# Mutating a nanobody against a Pseudomonas acyl carrier protein

The target is an acyl carrier protein from an unclassified Pseudomonas.

Target sequence: METKRDKTQLTKAIIDLFVSTIGFIPRDAVTLKTNFIRDFAIIDDDLTCFMMQVKWQYQLKPEAGDWERIETIEEVVDLILAKPDL

Starting nanobody, numbered sequentially along the chain: QVQLVESGGGSVQAGGSLRLSCVASGDTFGINMLGWFRQAPGKEREGVAALFKKNGNTYYADSVKGRFTVSLDNAKNTVYLQMNSLKPEDTALYYCAAEGKRPGSSSWWDVFAYWGQGTQVTVSA

Co-folded model of the target and the binder:
């Protein structure tokens, strides 16, 4: 079994996508533990735009409601790592 | 308040190319997400390509990556799908879709509220 990706590399990619999507947040302010709602009060359109790009980039097929329970960068990363083909 | 009209479909032999166009009209200000979807007879609709205007990112289904290119001409409010190296498996009705208003809901996957009528692509062996 081979894996070509680790959590550190994926975390960097996800933070980069988050910052490029939510243009008012400095990259230095974002960590694995960043909570979208509690830390930045990000709602609706910007969060949806970010999560849809994650879905497309990593070919995710989440069940209904999966995304609604995700509040942190780490939870996004962990969702991706749970997929067998990553 | 947004209308999408696809064109450019047709019949082509395997290995050929087609360019689909989608003209958007109406209240298009503020639309960020645009996409192409397809549905073959007897199959579920699937995403083919997406374009995000805010950061310019594009995304593709694995089955079309390297062969299809999505692009946007803002001046014409037109989204294109360039389809190269077409295969019989690409035969489907192709839809253009755009982000729309979303009531407070748990439907992250159902952000595309505006849809065109579709344009048929048929690829023969």

All structures and outcomes here come from computation, with none measured at the bench.

## 1. F52Y/Y59R/S107W

The nanobody mutant F52Y/Y59R/S107W gives a large predicted loss against the starting design, which remains the reference. In the binder's CDR2, F52 originally rests against target C49, M52, Q53 and W56, while Y59 lies along target Q53, W56 and Q57 and hydrogen-bonds to that Q53. S107, in CDR3, only grazes target E68. The mutant cannot be placed reliably on the target, and no single mutation can be blamed.

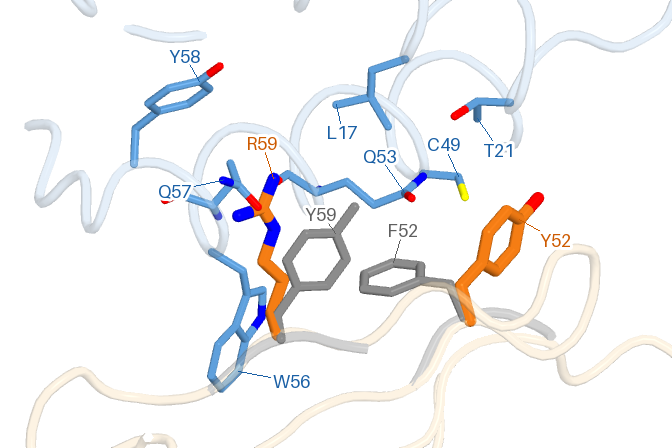
F52Y/Y59R laid onto the reference pose, with old side chains gray, new ones orange and target residues, including Q53 and W56, blue. Throughout, dashed lines are the polar contacts of just the one model drawn; a bond that most other predictions lack is treated as absent in the text.

## 2. N55T

With N55T, the modelled interface improves, and this mutant becomes the reference. The CDR2 asparagine hydrogen-bonds to target T21 and Q53. Threonine keeps the bond to Q53 and packs against T21 instead, so its combination of a hydroxyl and a methyl group seems to suit this spot.

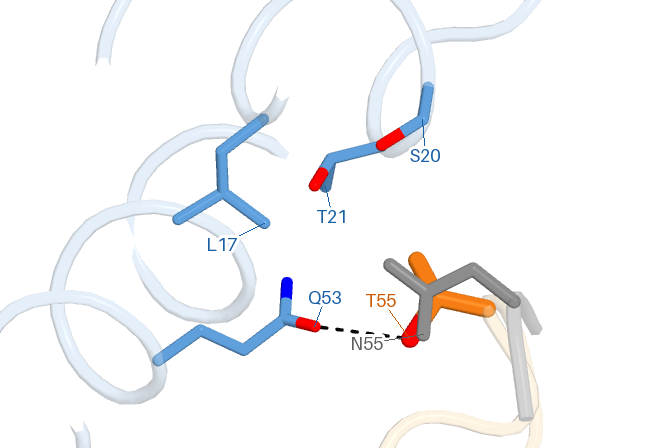
N55T beside target S20, T21 and Q53.

## 3. W109Y

W109Y leaves the modelled interaction about as strong as before and is not kept. Like the tryptophan, tyrosine at this CDR3 position leans on target A64 and W67. It also gains a backbone hydrogen bond with target K55, without evident benefit.

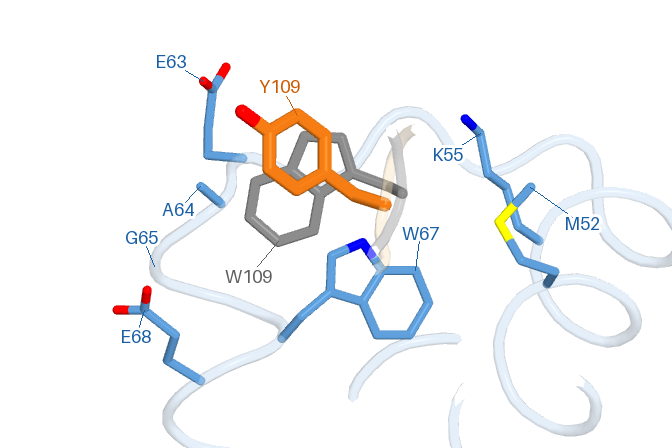
W109Y with target K55, A64 and W67.

## 4. W109A

W109A is also roughly neutral in the prediction, so the reference stands. Alanine gives up the packing on target A64 and W67 and picks up a backbone hydrogen bond with target K55. Either the large ring contributes little, or the new bond offsets its removal.

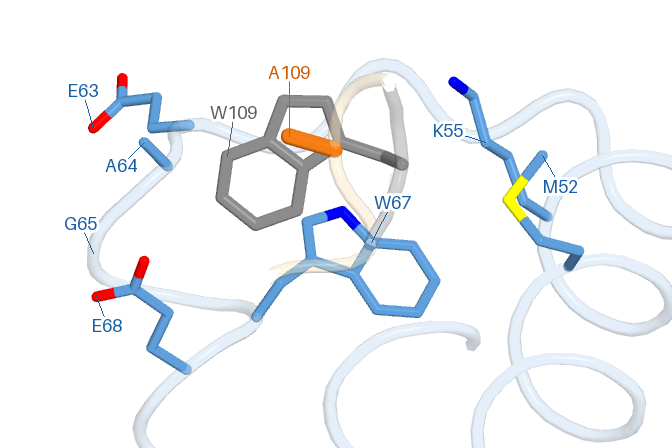
W109A with target K55, A64 and W67.

## 5. Y59V

The modelled interface deteriorates sharply with Y59V, and the mutant is dropped. Tyrosine offers a broad face to target Q53, W56 and Q57, along with a hydrogen bond. Short, branched valine probably cannot cover that surface, though there is no dependable model of the complex to show it.

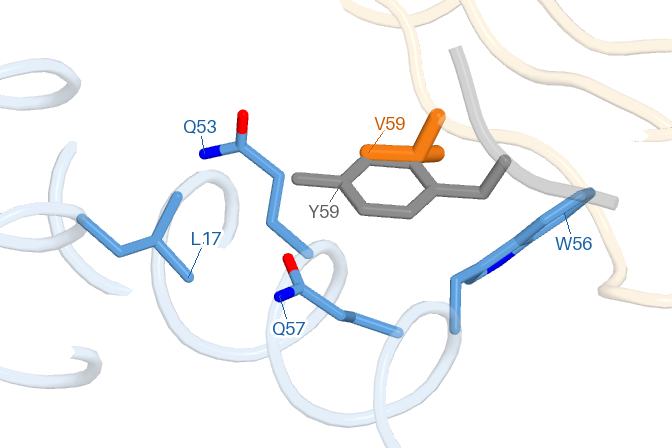
Y59V near target Q53, W56 and Q57.

## 6. F52L/T55R/W109F

By the model, F52L/T55R/W109F is far less likely to bind and is set aside. It alters the binder's contacts with the target helix around Q53, with target T21, and with target A64 and W67. No clear binding arrangement emerges. Since binder position 109 has tolerated change, the CDR2 mutations are the likelier causes, but this mutant does not separate them.

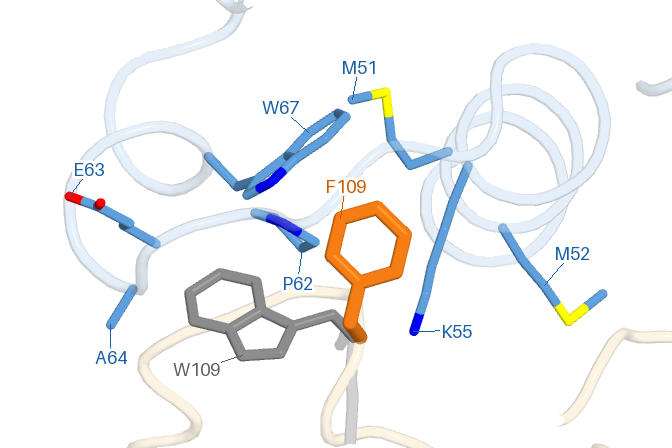
W109F beside target A64 and W67.

## 7. Y59T

Y59T brings a large predicted loss, and tyrosine stays. Threonine has a hydroxyl too, but holds it much closer to the backbone. The mutant's placement is uncertain; presumably it can replace neither the bond to target Q53 nor the ring's packing on target W56 and Q57.

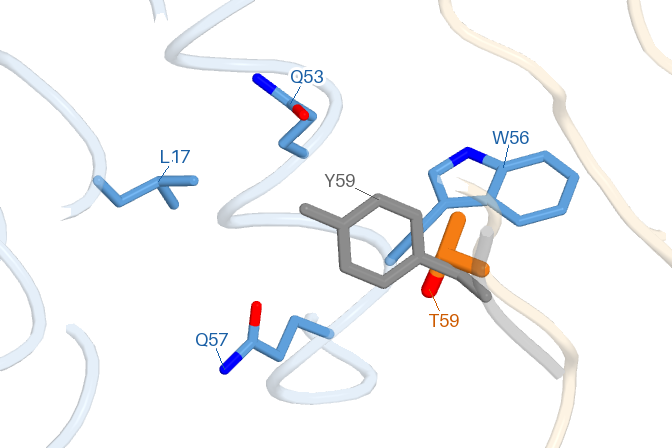
Y59T near target Q53, W56 and Q57.

## 8. N57G

The modelled interaction gets weaker with N57G, which is not adopted. This CDR2 asparagine hydrogen-bonds to target Q53, whereas glycine hardly reaches it. Elsewhere, binder T55 gains packing on that glutamine and binder W109 loses touch with target A64. The missing hydrogen bond is a plausible cause, perhaps compounded by a more flexible loop.

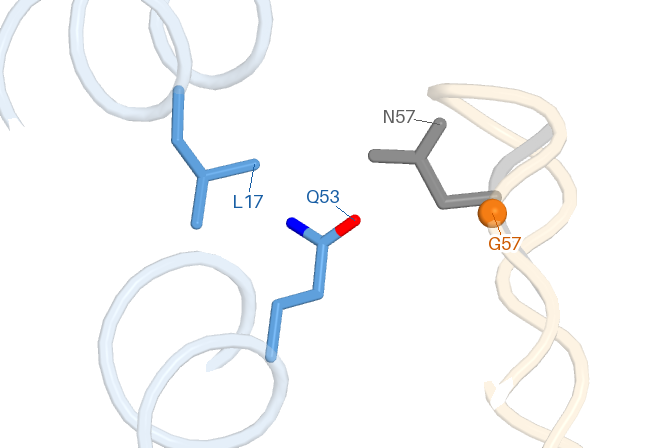
N57G with target L17 and Q53.

## 9. F52M/K54D/Y59S

F52M/K54D/Y59S makes the modelled interaction much weaker and is discarded. In the reference, binder K54 forms a salt bridge with target D46 and a hydrogen bond to the backbone of target T21. Aspartate would put a negative charge near that acid, while the other mutations remove aromatic rings from CDR2. Any of these could matter, and the mutant has no trustworthy pose to inspect.

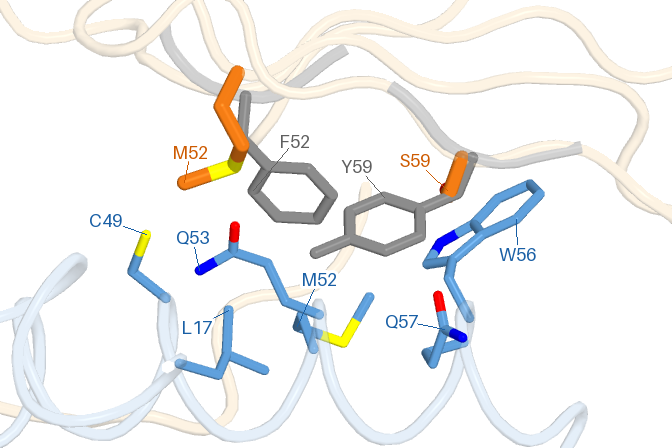
F52M/Y59S laid onto the reference pose, with target C49, M52, Q53, W56 and Q57.

## 10. Y59F

Y59F gives a predicted loss, leaving the reference in place. Phenylalanine preserves the packing on target Q53, W56 and Q57, but without the hydroxyl it loses the hydrogen bond to Q53. The penalty is milder than for valine or threonine, which suggests that the ring and the hydroxyl each contribute.

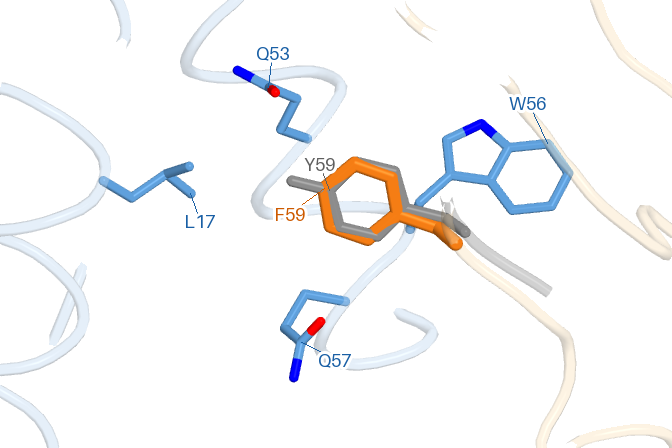
Y59F near target Q53, W56 and Q57.

## 11. Y59S

On its own, Y59S makes the nanobody far less likely to bind, by the model, and is rejected. No reliable complex is predicted, probably because serine is too small to fill tyrosine's place against target Q53, W56 and Q57. This mutation could suffice to explain mutant 9, although that does not clear its companions.

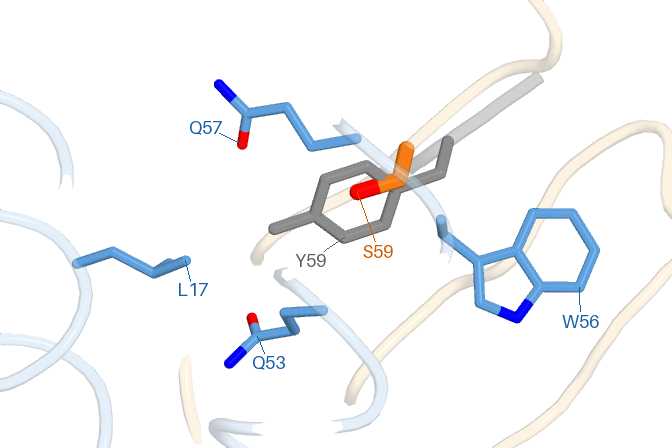
Y59S near target Q53, W56 and Q57.

## 12. Y59W

With Y59W the modelled interface deteriorates severely, so tyrosine is again retained. Tryptophan is aromatic, but it is bulkier and lacks the hydroxyl that reaches target Q53. The pose is unresolved, so a misfit is only an inference, but aromatic character alone appears insufficient.

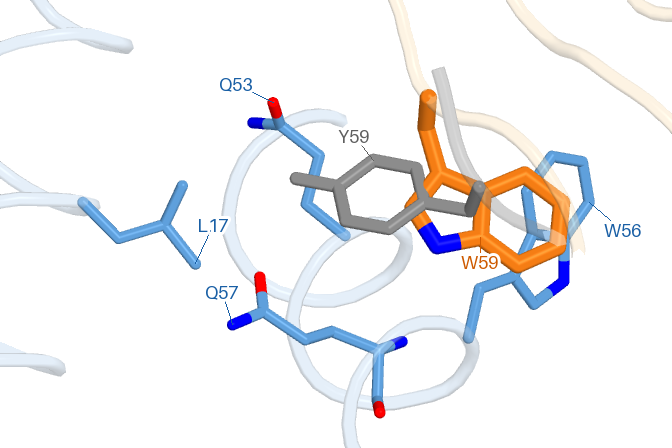
Y59W near target Q53, W56 and Q57.

## 13. F52M

F52M produces a large predicted loss and is not carried forward. The binder's phenylalanine sits against target C49, M52, Q53 and W56, and with methionine the model finds no convincing placement. Both side chains are hydrophobic, so the flat, rigid shape of the ring may be what this helix face needs.

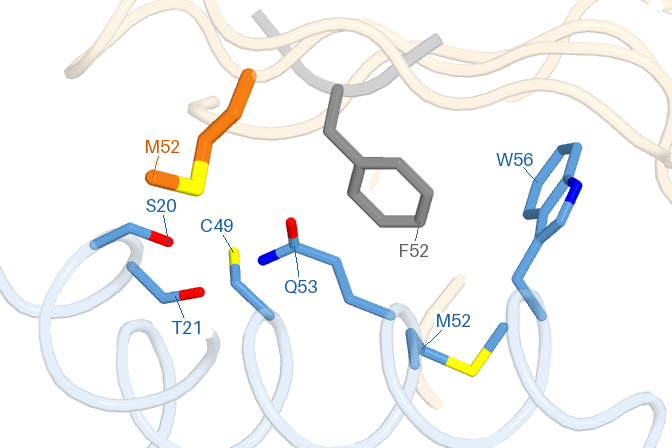
F52M among target C49, M52, Q53 and W56.

## 14. R102H

R102H makes little predicted difference, and the reference keeps arginine. This CDR3 position trades a salt bridge with target D44 for packing on target T48. Meanwhile, binder K54 gains contact with target C49, and binder D62 loses its packing on target Q59. The exchanges seem to cancel out.

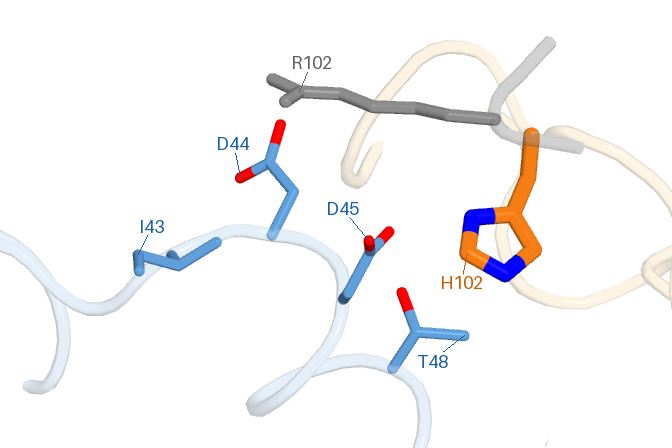
R102H beside target D44, D45 and T48.

## 15. N32L

N32L yields a large predicted gain and becomes part of the reference. The CDR1 asparagine only brushes target C49, whereas leucine settles against target T48, C49 and M52. Covering this largely nonpolar patch with a hydrophobic side chain probably explains the gain.

CDR3 adjusts as well. Binder K101 now packs against target D44 and T48, binder W108 swaps its packing on target T48 for a backbone hydrogen bond, and binder W109 loses contact with target A64.

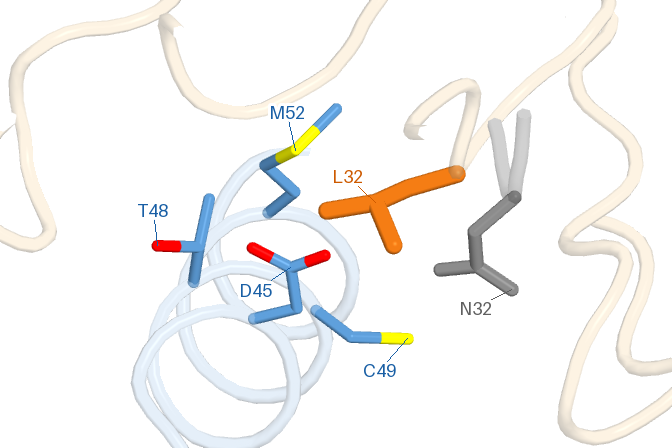
N32L with target D45, T48, C49 and M52.

## 16. G30R/E99S/F112S

The modelled interaction gets stronger with G30R/E99S/F112S, the new reference. In CDR1, G30 has no lasting contact with the target, but arginine forms a salt bridge with target D45. In CDR3, position 99 skims target M52 both before and after, and position 112 makes no consistent contact in either form. Binder K54 adds a hydrogen bond to the backbone of target I22 and packing on target D46, while binder W109 regains target A64.

The salt bridge is an appealing explanation, and removing a glutamate may also help near the target's acidic D44, D45 and D46. Because the mutations arrive together, none can take the credit.

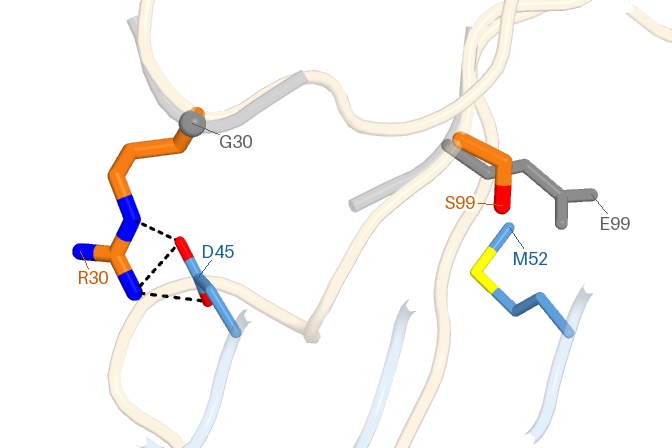
G30R/E99S with target D45 and M52.

## 17. L32R/F52W/W109K

L32R/F52W/W109K suffers a large predicted loss and is abandoned. It puts a charge where the binder's leucine covers target D45, T48, C49 and M52, enlarges the ring facing target Q53 and W56, and replaces the tryptophan lying on target A64, W67 and E68. Buried charge and crowding are both plausible problems, but the complex is too uncertain to tell.

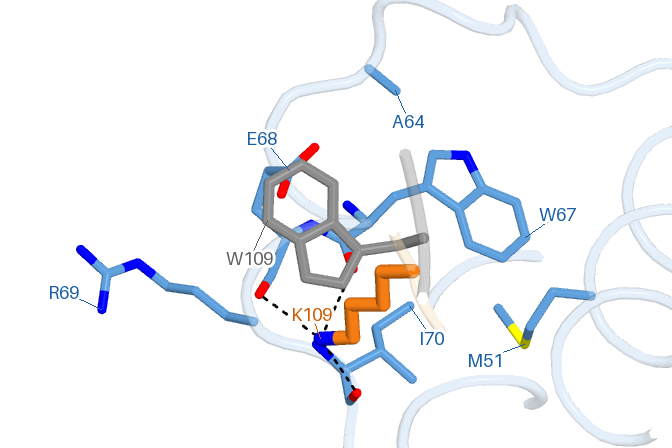
W109K beside target A64, W67 and E68.

## 18. A50G/F52L/N57D

For A50G/F52L/N57D the modelled interaction is much weaker, and the reference holds. In CDR2, glycine nearly loses alanine's contact with target W56, leucine meets target C49 and Q53 but leaves M52 and W56, and aspartate drops the hydrogen bond to target Q53.

The effects spread: the salt bridge from binder R30 to target D45 disappears, as does the bond from binder K54 to the backbone of target T21. New contacts, including binder F37 on target P62, suggest a shifted fit that does not compensate.

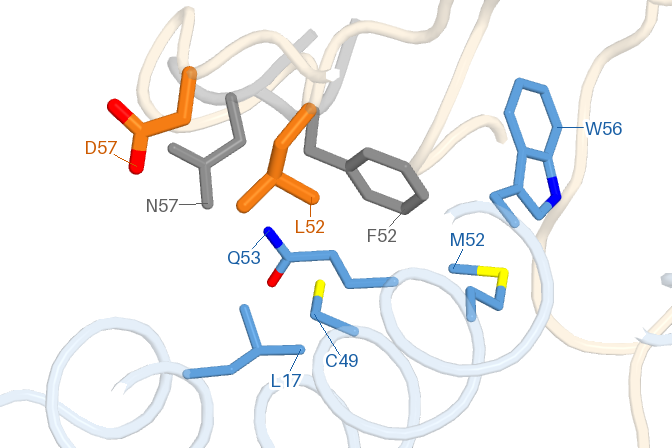
F52L/N57D with target C49, M52, Q53 and W56.

## 19. F52L

F52L alone causes a large predicted loss and is not kept. Leucine again touches target C49 and Q53 while giving up target M52 and W56. The salt bridge from binder R30 to target D45 also goes, along with packing by binder K54 on target D46 and binder T55 on target T21. Phenylalanine may therefore help seat the neighbouring residues, and its replacement could be enough to account for mutants 6 and 18.

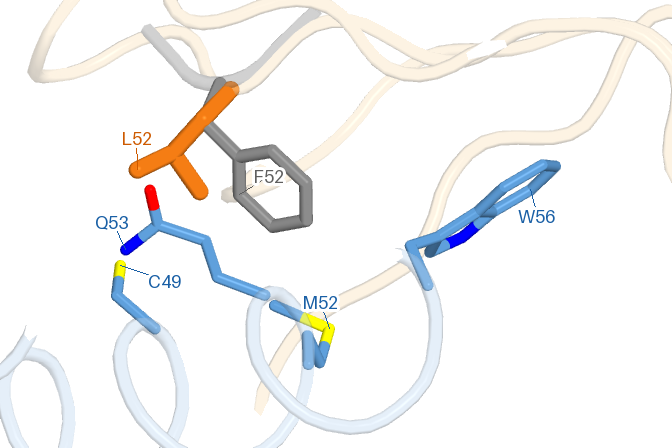
F52L among target C49, M52, Q53 and W56.

## What this target wants from a binder

The best design carries G30R/N32L/N55T/E99S/F112S and, by the model, is far more likely to bind than the starting nanobody, with a confidently predicted interface.

Final sequence: QVQLVESGGGSVQAGGSLRLSCVASGDTFRILMLGWFRQAPGKEREGVAALFKKTGNTYYADSVKGRFTVSLDNAKNTVYLQMNSLKPEDTALYYCAASGKRPGSSSWWDVSAYWGQGTQVTVSA

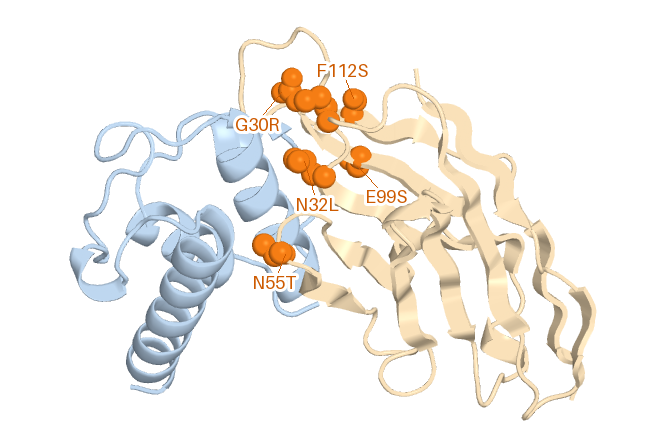
The whole final complex, with the target pale blue, the binder pale orange and the side chains that differ from the start as orange spheres.

The predictions favor a closely fitted aromatic core against target M52, Q53, W56 and Q57, with phenylalanine at binder position 52 and tyrosine at 59. They also favor hydrogen bonds to target Q53, supplied by binder T55, N57 and Y59, and a hydrophobic leucine at binder position 32 over target T48, C49 and M52.

Positive side chains appear to suit the acidic stretch nearby: binder K101, R30 and K54 pair with target D44, D45 and D46, respectively, although none is tested in isolation. Binder W108 packs broadly, including on target F36, L47, M51 and W67, but is never mutated. Binder positions 102 and 109 tolerate the single substitutions tried.

The changes to avoid, according to the predictions, are swapping binder F52 for a nonaromatic hydrophobic residue, shrinking or enlarging Y59, and removing the groups that hydrogen-bond to target Q53.